# Thioredoxin and a Nanobody: Questions on a Binding Interface

The target is thioredoxin from a Dehalococcoidia bacterium.

Target sequence: MEQGFQERSQASESVTYDLTLPEGQAAGGVTRVLTRNGKKLEVKVPDEIRSGQTLRLRNALKLTDGRDGDILVRVRIGDGSEGAVEAVTDSTFEAQVLKAPLPVLVDFWAPWCGPCRTLSPVVERLATVYGARVRFCKLNVDENPLASRKYQVMSVPTILLFKHGQIAGMSVGAVSEGELRTRIESVLSGK

Starting nanobody, numbered sequentially: QVQLQESGGGLVQPGGSLRLSCTASESIFRKPAMGWYRQISGKERELVARIRSGSGSTDYSDSVKGRFTITRDNTKNTVYLQMNSLKRGDTAVYYCNADLGGGEYDIDIWGQGTQVTVSS

This is the structural model for those sequences.
């Protein structure tokens, strides 16, 4: 067992891990052991850490040239379903989107859509960041024509943001992560 | 209780202002320092501003001096970043940061981030 760590990236002076903790384990704090290059490092996760927060362990990384770097640990809470992008269909749209207690971001996509493949990893990253405050869904327009017609989704990818069952934001095309973050923050602030 | 929660991001015109807020748990708020980092797309996170719990002394990056002000409200366990005279180059994800102090390794923690976009 890897203690819940998964390496995600390595930069010249840092390495980033995702750490997944079961819901409830973080309430009293937890120590997890990261093994890297045969060396064990205790990572003390603070009490009440929230999903999407990042710990930085400064100077904890020994680079091959002898310099010190940082280890970054991005924390996820739960079994992985929080912060996941859920499939939604025409038959589940009302329950999953319109009646949801949280704002909902819906990614309208199709298998033939190249730009959708560029946007998908962006949406997945944002789901890990905002998953406690926004529900993230995807809808295949080929298989679910009713929702796309109802909301006049004429091209893919298209992002619709819903709040209290009403459209609160829209983005057409494969937009940047920064642009999507801006839209999400606007919906969360209620402007 | 939320350990670090950012809010206040959004879209603003060049020359405009925004105030970011970060509410921390009492235990985190008492740690040596809190502050803000930002990540401009394609770059590493960089310090924007820091305020120390005891002395109240502040540090600012050169790129924001004179435009941004960090303050703390001990009654609300909240740190604010007042951002004035915003430029397109200030567009970034802004992360609340808390310095948790040292043990075997110095540890700090970032929140989830809030997007600031400066565009006309």
């Amino acid at each position: 067992m890897e203690q819940g760590f998964q390496e995600r990236s390595q930069a010249s002076e840092s390495v980033t891990y995702d750490l997944t903790l079961p819901e409830g384990q973080a309430a009293g704090g937890v120590t997890r052991v990261l093994t890297r290059n045969g060396k064990k490092l205790e990572v003390k996760v603070p009490d009440e850490i929230r999903s999407g927060q990042t710990l930085r362990l400064r100077n904890a990384l020994k680079l091959t040239d002898g310099r010190d770097g940082d280890i970054l640990v991005r924390v996820r809470i739960g079994d992985g379903s929080e912060g996941a992008v859920e499939a939604v269909t025409d038959s589940t749209f009302e329950a999953q989107v319109l009646k949801a207690p949280l704002p909902v971001l819906v990614d309208f996509w199709a298998p033939w859509c190249g730009p959708c493949r560029t946007l998908s990893p962006v949406v997945e990253r944002l789901a890990t960041v905002y998953g406690a405050r926004v529900r993230f869904c995807k809808l295949n327009v080929d298989e679910n024509p009713l929702a796309s017609r109802k909301y006049q989704v004429m091209s893919v990818p298209t992002i619709l943001l819903f709040k209290h069952g009403q459209i609160a934001g829209m983005s057409v095309g494969a937009v940047s992560e920064g642009e999507l973050r801006t839209r999400i923050e606007s919906v969360l602030s209620g402007k | 209780q939320v350990q670090l929660q950012e809010s206040g991001g959004g879209l603003v015109q060049p020359g405009g202002s925004l105030r970011l807020s970060c509410t921390a748990s009492e235990s985190i708020f008492r740690k040596p320092a809190m502050g803000w980092y930002r990540q401009i797309s394609g770059k590493e996170r960089e310090l924007v501003a820091r305020i120390r719990s005891g002395s109240g002394s502040t540090d600012y990056s050169d790129s924001v001096k004179g435009r941004f002000t960090i303050t703390r409200d001990n009654t609300k366990n909240t740190v604010y970043l007042q951002m004035n005279s915003l430029k397109r180059g200030d567009t970034a994800v802004y992360y609340c940061n808390a310095d948790l102090g040292g043990g075997e390794y110095d540890i700090d923690i970032w929140g989830q981030g809030t997007q600031v976009t400066v565009s006309s």

Every structure here, and every verdict on whether binding improves or worsens, is computed; none has been confirmed by measurement.

## 1. I109R

Q: Binder residue I109 sits in CDR3, the nanobody's third variable loop, and packs on the target's I49 and L55. What does the mutation I109R do to the binder's affinity for the target?

A: It is predicted to lower it, so I109 stays in the parent sequence. The model finds no reliable placement for R109. A likely reason is that a charged side chain is a poor replacement for a greasy one beside isoleucine and leucine.

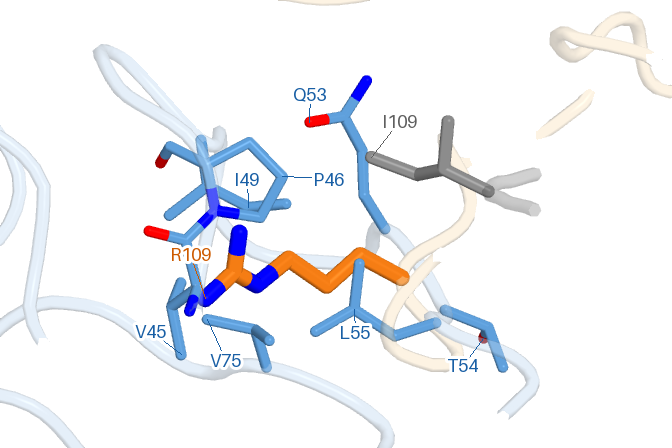
I109R laid onto the earlier design's pose, with the old side chain in gray, the new one in orange and the target's residues, including I49 and L55, in blue. In every panel, a dashed line is a polar contact in that particular model; a bond that most other predictions lack is treated as absent in the text.

## 2. D106Y, D108S and I109L

Q: Three CDR3 residues change together. D106 pairs backbone to backbone with the target's R58 and packs on it. D108 does the same with the target's R56 and adds a salt bridge to it. I109 packs on I49 and L55. Should this triple mutant be considered a gain-of-binding variant?

A: No, it is predicted to lose binding, and the parent sequence stands. None of the three new residues has a dependable modelled position. Serine carries no charge, so D108S would give up the salt bridge to R56, which may contribute. The trial cannot divide the blame among the three.

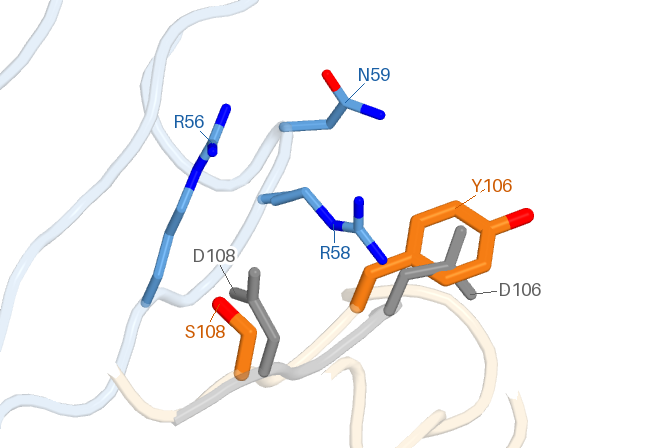
D108S and D106Y, drawn with the target's R56, R58 and N59.

## 3. E104T, D106G and I107L

Q: E104 has no steady contact with the target. D106 bonds to R58 through its backbone and packs on it, while I107 only grazes the target's R56. Would E104T, D106G and I107L, taken together, tighten or loosen the grip on the target?

A: Tighten it, by prediction, and all three mutations enter the parent sequence. T104 still finds no steady partner. G106 keeps the backbone bond to R58 without a side chain, and L107 now packs on the target's L57. The unchanged D108 gains a salt bridge to R58 alongside the one to R56. The added greasy contact and salt bridge plausibly help, though no single mutation can claim the gain.

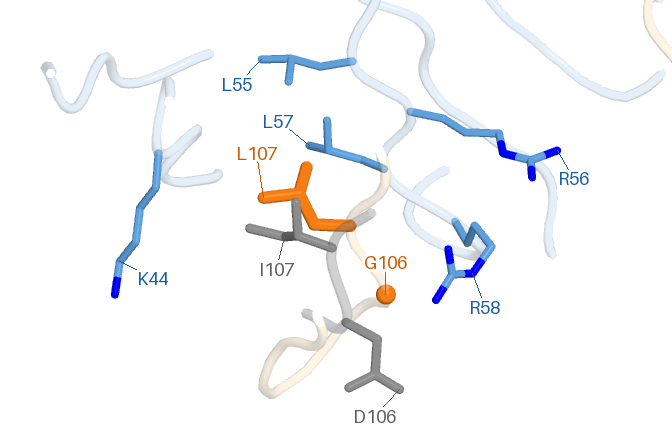
D106G and I107L, drawn with the target's K44, L55, R56, L57 and R58.

## 4. P32F, Y105L and D108R

Q: P32, in CDR1, has no steady target contact. Y105 packs on the target's L41, L57 and A60, and its side chain hydrogen-bonds to the backbone of E42. D108 holds R56 and R58 by salt bridges. What do P32F, Y105L and D108R together do to the binder's affinity for the target?

A: They are predicted to lower it sharply, and the parent sequence is unchanged. No new side chain can be placed with confidence. The clearest suspect is D108R, which sets a positive charge near two positive arginines, but the other two mutations may also matter.

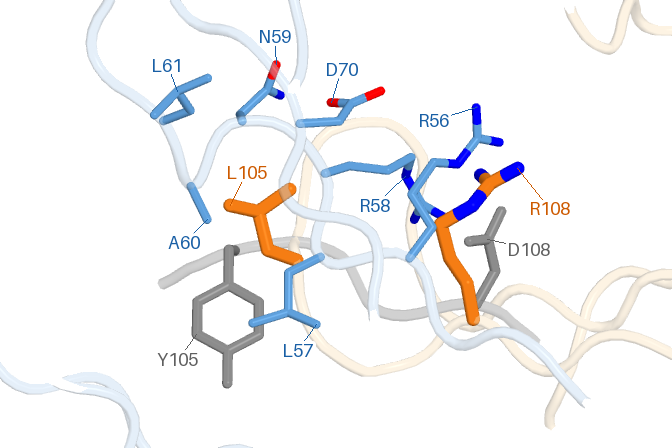
Y105L and D108R laid onto the earlier design's pose, near target residues that include R56, L57, R58 and A60.

## 5. G106N and D108F

Q: G106 offers the target's R58 a backbone bond and nothing more. D108 pairs with R56 through its backbone and forms salt bridges to R56 and R58. Should G106N with D108F be considered a gain-of-binding variant?

A: No, the pair is predicted to lose binding heavily and is dropped. The modelled positions of N106 and F108 are both untrustworthy. Phenylalanine has no charge to offer the two arginines, which may explain part of the loss; the share due to G106N stays unknown.

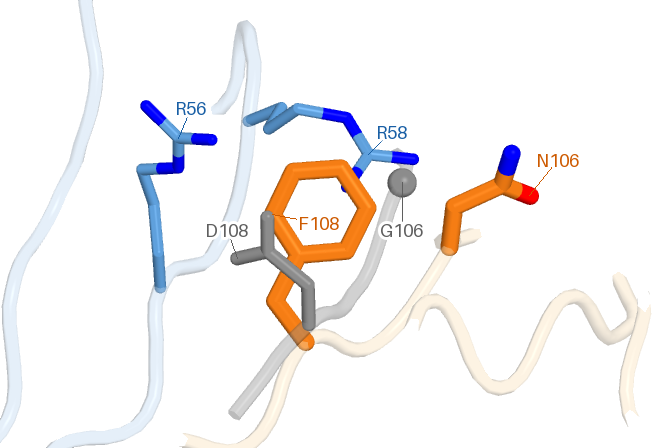
D108F and G106N laid onto the earlier design's pose, beside the target's R56 and R58.

## 6. D99E and I109Y

Q: D99, early in CDR3, forms a salt bridge with the target's R58. I109 packs on L55. Would D99E and I109Y together tighten or loosen the grip on the target?

A: Loosen it, the model predicts, so neither mutation is kept. Y109 actually gains neighbors, packing on the target's P46, Q53 and L55, but E99 now makes only glancing contact with R58. Losing that salt bridge may outweigh the extra packing, although the two effects are not separated here.

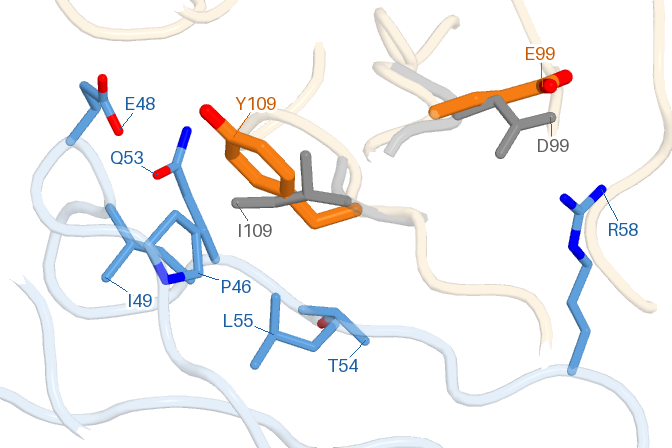
I109Y and D99E, drawn with target residues that include P46, Q53, L55 and R58.

## 7. L100F, Y105W and L107R

Q: L100 lightly brushes the target's P46. Y105 packs on L41, L57 and A60 and bonds to the backbone of E42, while L107 packs on L57. What does the combination of L100F, Y105W and L107R do to the binder's affinity for the target?

A: The prediction is a large drop, and the parent sequence carries on without them. The model cannot settle any of the three new side chains. L107R swaps a greasy contact with a leucine for a charged group, a plausible contributor, but the bulkier rings at 100 and 105 could be at fault too.

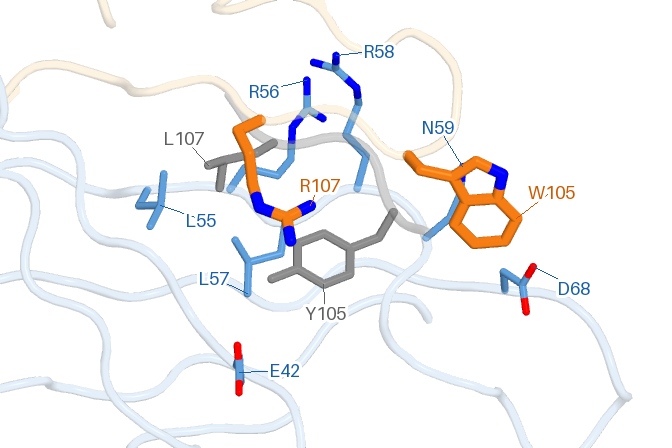
Y105W and L107R, drawn with target residues that include E42, L57, R58 and N59.

## 8. D99W, G106W and D108S

Q: All three parent residues meet the target's R58: D99 by a salt bridge, G106 by a backbone bond, and D108 by a salt bridge that accompanies another to R56. Should D99W, G106W and D108S together be considered a gain-of-binding variant?

A: No, a large loss of binding is predicted, and the parent sequence remains as it was. None of the replacements has a convincing modelled position. Two negative charges disappear from beside the arginines, which is probably costly, though the tryptophan at 106 also adds bulk where there was none.

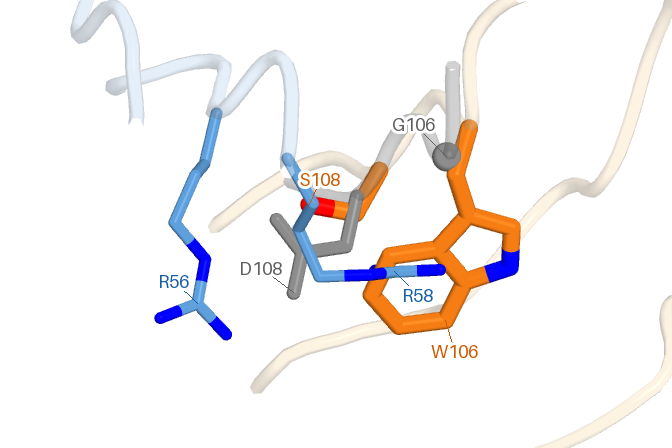
D108S and G106W laid onto the earlier design's pose, beside the target's R56 and R58.

## 9. D108Y

Q: Here D108 changes alone. It pairs backbone to backbone with the target's R56, packs on it, and forms salt bridges to both R56 and R58. Would D108Y tighten or loosen the grip on the target?

A: Loosen it, and by a wide margin, according to the prediction; D108 stays. Y108 has no trustworthy placement. Tyrosine brings an aromatic ring and a hydroxyl but no negative charge, so the likely cost is the pair of salt bridges.

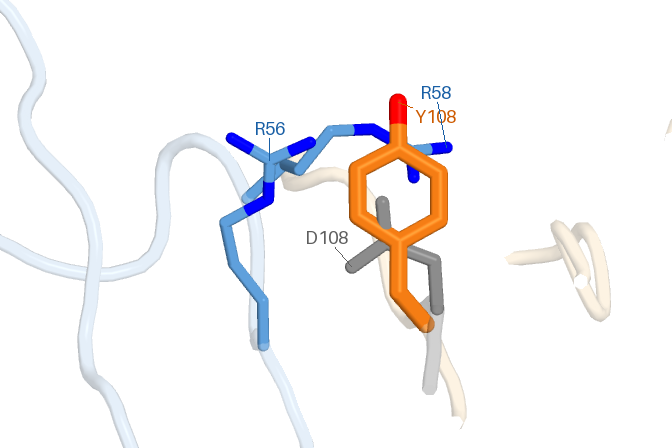
D108Y laid onto the earlier design's pose, beside the target's R56 and R58.

## 10. D99L

Q: D99 also changes alone, and its contact is a salt bridge with the target's R58. What does D99L do to the binder's affinity for the target?

A: It is predicted to lower it greatly, so the parent sequence keeps D99. The model gives L99 no firm position. Leucine is not much larger than aspartate but has no charge, which points to the lost salt bridge as the likely reason.

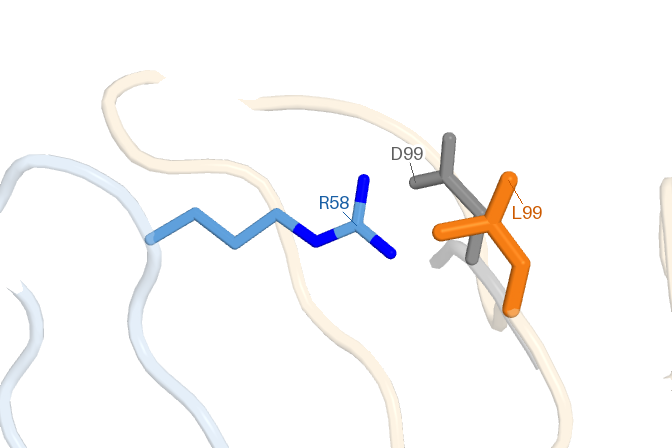
D99L, drawn with the target's R58.

## 11. G106E

Q: G106 touches the target's R58 through a backbone bond alone. Glutamate would bring a negative charge close to that positive residue. Should G106E be considered a gain-of-binding variant?

A: No, it is predicted to lose binding by a large margin, and G106 remains. E106 cannot be placed reliably. Favorable charge evidently does not rescue it in the model; perhaps there is little room for a side chain at this position.

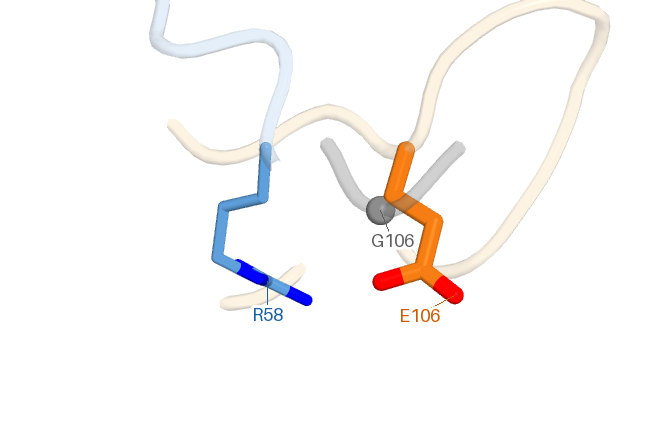
G106E laid onto the earlier design's pose, beside the target's R58.

## 12. P32K, G106D and D108E

Q: P32 has no steady target contact, G106 bonds to R58 through its backbone, and D108 has its salt bridges to R56 and R58. Would P32K, G106D and D108E together tighten or loosen the grip on the target?

A: Loosen it considerably, in the model's view, so all three are set aside. No new residue has a confident position. D108E preserves the charge but lengthens the side chain, and G106D adds a side chain to a glycine; either change in size might hurt, and the trial does not say which does.

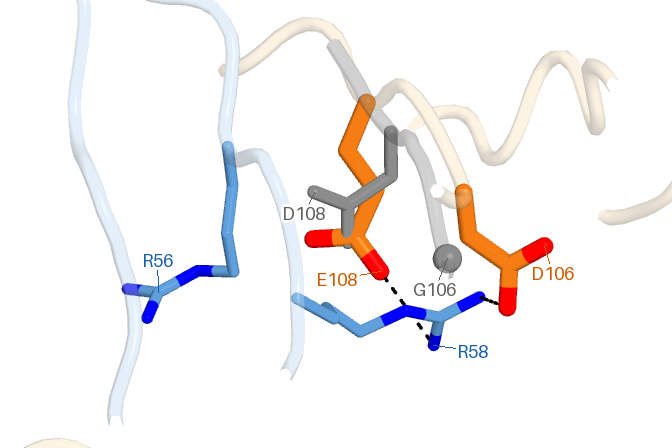
D108E and G106D, drawn with the target's R56 and R58.

## 13. D99E

Q: D99 forms a salt bridge with the target's R58, and glutamate carries the same charge on a longer side chain. What does D99E, on its own, do to the binder's affinity for the target?

A: It is predicted to lower it, and D99 stays in the parent sequence. Yet E99 keeps the salt bridge to R58, and I109 even gains packing on the target's Q53. The listed contacts therefore do not explain the loss. The extra length may simply fit less well.

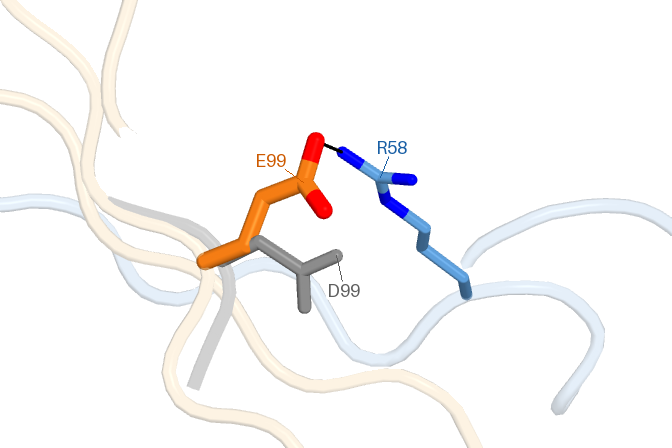
D99E, drawn with the target's R58.

## 14. G106E and D108E

Q: G106 makes its backbone bond to the target's R58, and D108 its salt bridges to R56 and R58. Should G106E with D108E be considered a gain-of-binding variant?

A: No, the pair is predicted to lose binding by a large margin, leaving the parent sequence as it was. Neither glutamate has a dependable modelled position. Since G106E is also predicted to be harmful alone, this result says little about D108E itself.

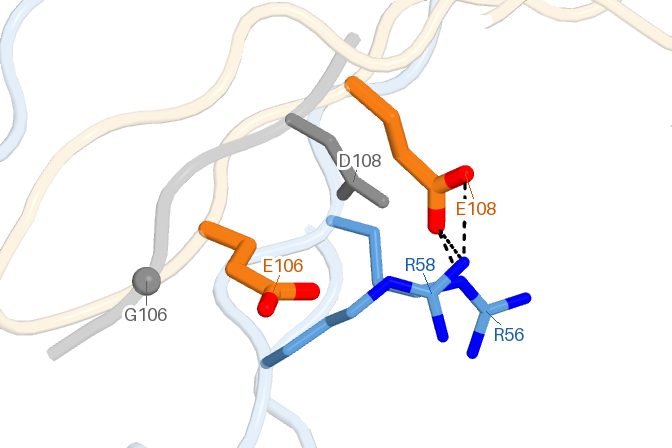
D108E and G106E, drawn with the target's R56 and R58.

## 15. Y105K

Q: Y105 packs on the target's L41, L57 and A60, and its side chain bonds to the backbone of E42. Would Y105K tighten or loosen the grip on the target?

A: Tighten it, by prediction, and K105 joins the parent sequence. K105 gives up the tyrosine's contacts and packs on N59 instead. Elsewhere, the binder's Q3 bonds to the target's Q53, and the backbones of G101 and G103 bond to R58. These new polar contacts may repay what the tyrosine gave, though why lysine brings them about is unclear.

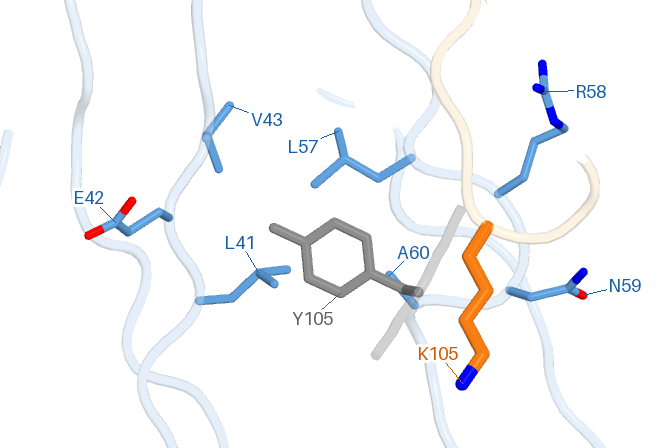
Y105K, drawn with target residues that include L41, E42, L57, N59 and A60.

## 16. T104Y and I109L

Q: T104 now bonds to the target's N59 through its backbone, and I109 packs on L55. What do T104Y and I109L together do to the binder's affinity for the target?

A: They are predicted to raise it, and both enter the parent sequence. Y104 keeps the backbone bond, packs on N59 and hydrogen-bonds to D68. L109 packs on Q53 as well as L55. Nearby, L107 also reaches L55, Y37 packs on R56, and Q3 bonds to the backbone of E48. Tyrosine's larger, partly polar side chain plausibly helps, but the pair shares the credit.

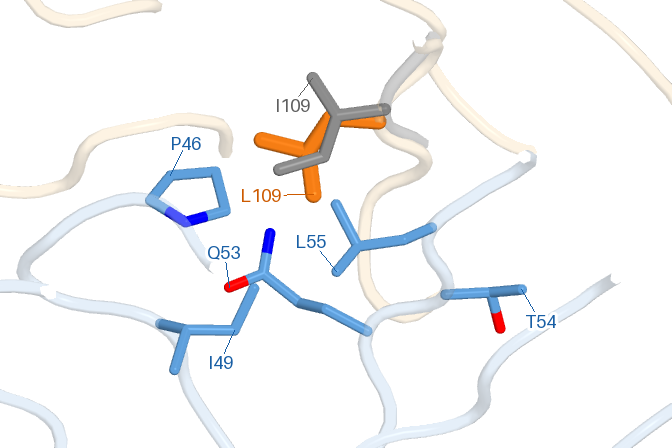
I109L, drawn with the target's P46, I49, Q53, T54 and L55.

## 17. D99N and G102P

Q: D99 holds the target's R58 by a salt bridge, and G102 makes only slight contact with the same arginine. Should D99N with G102P be considered a gain-of-binding variant?

A: No, it is predicted to lose binding badly, and neither mutation is kept. Both new residues lack a confident placement. Asparagine is close to aspartate in size but neutral, so the missing charge is a likely factor; proline's stiffness at 102 may be another.

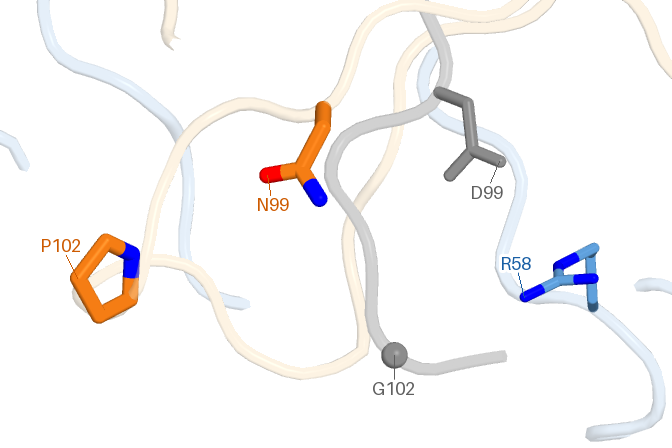
D99N and G102P, drawn with the target's R58.

## 18. G106D

Q: G106 bonds to the target's R58 through its backbone. Aspartate is the residue the starting nanobody had here. Would G106D, alone in the present parent sequence, tighten or loosen the grip on the target?

A: Loosen it, with a large predicted loss, so G106 stays. D106 keeps the backbone bond, and Y104 gains packing on K44 and P46. However, Q3 loses its bond to Q53, and L4 and Q5 lose theirs to R50. An added side chain may disturb the fit, with the cost appearing in those framework contacts.

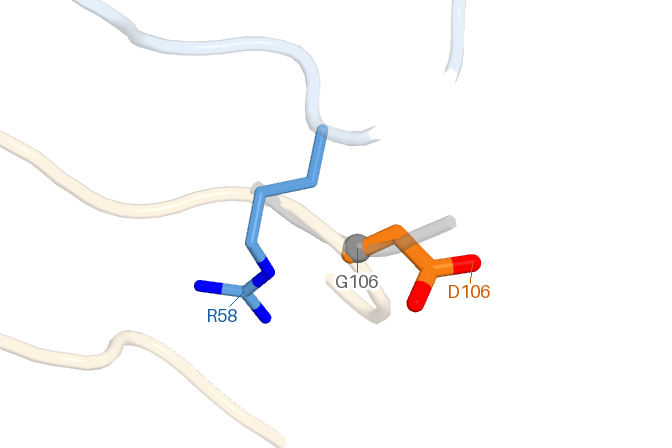
G106D, drawn with the target's R58.

## The best design and its lessons

The best design overall is the parent sequence from candidate 16, carrying E104Y, Y105K, D106G, I107L and I109L relative to the start. It is predicted to bind far better than the starting nanobody.

Best design: QVQLQESGGGLVQPGGSLRLSCTASESIFRKPAMGWYRQISGKERELVARIRSGSGSTDYSDSVKGRFTITRDNTKNTVYLQMNSLKRGDTAVYYCNADLGGGYKGLDLWGQGTQVTVSS

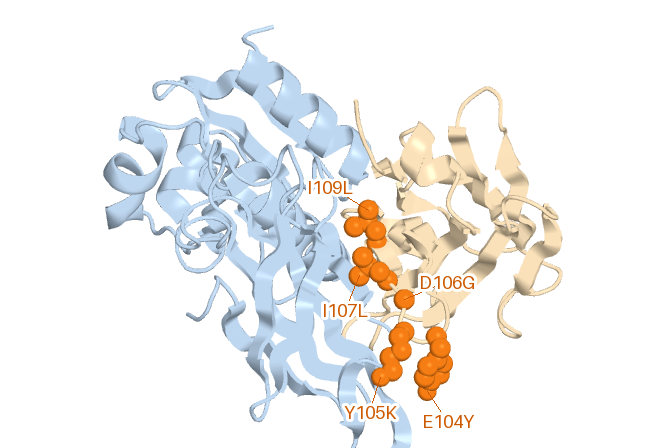
The whole complex, with the target in pale blue, the binder in pale orange and the side chains that differ from the start as orange spheres.

What does this target want from a binder? The predictions favor negative charge facing its R56 and R58. At 108, aspartate serves both arginines; tyrosine alone is predicted to be far worse, and serine, arginine, phenylalanine and glutamate fare badly in combinations. At 99, aspartate is again favored: leucine is much worse, and even glutamate, with the same charge, is worse.

Position 106 favors glycine. Glutamate and aspartate each cost a great deal alone, and asparagine and tryptophan appear only in losing combinations. The backbone bond to R58 is what this position supplies.

Positions 107 and 109 favor greasy side chains against the target's L55 and L57. Arginine is predicted to hurt at 109, and may do so at 107. Leucine at 109 appears in both a losing and a winning combination, so its own effect remains open. Tyrosine at 104 looks useful beside N59 and D68, though it arrives with I109L. Lysine at 105 is favored over tyrosine on direct evidence, even if the contacts only partly show why.

The framework contributes too. In the modelled complex, W110 packs on T54, R56 and L72, while Q3, L4, Q5 and Q112 bond around R50, S51, Q53 and E48. The predictions therefore favor keeping the acids at 99 and 108, the glycine at 106 and the greasy contacts at 107 and 109, and avoiding mutations that remove charge beside the arginines or add a side chain at 106.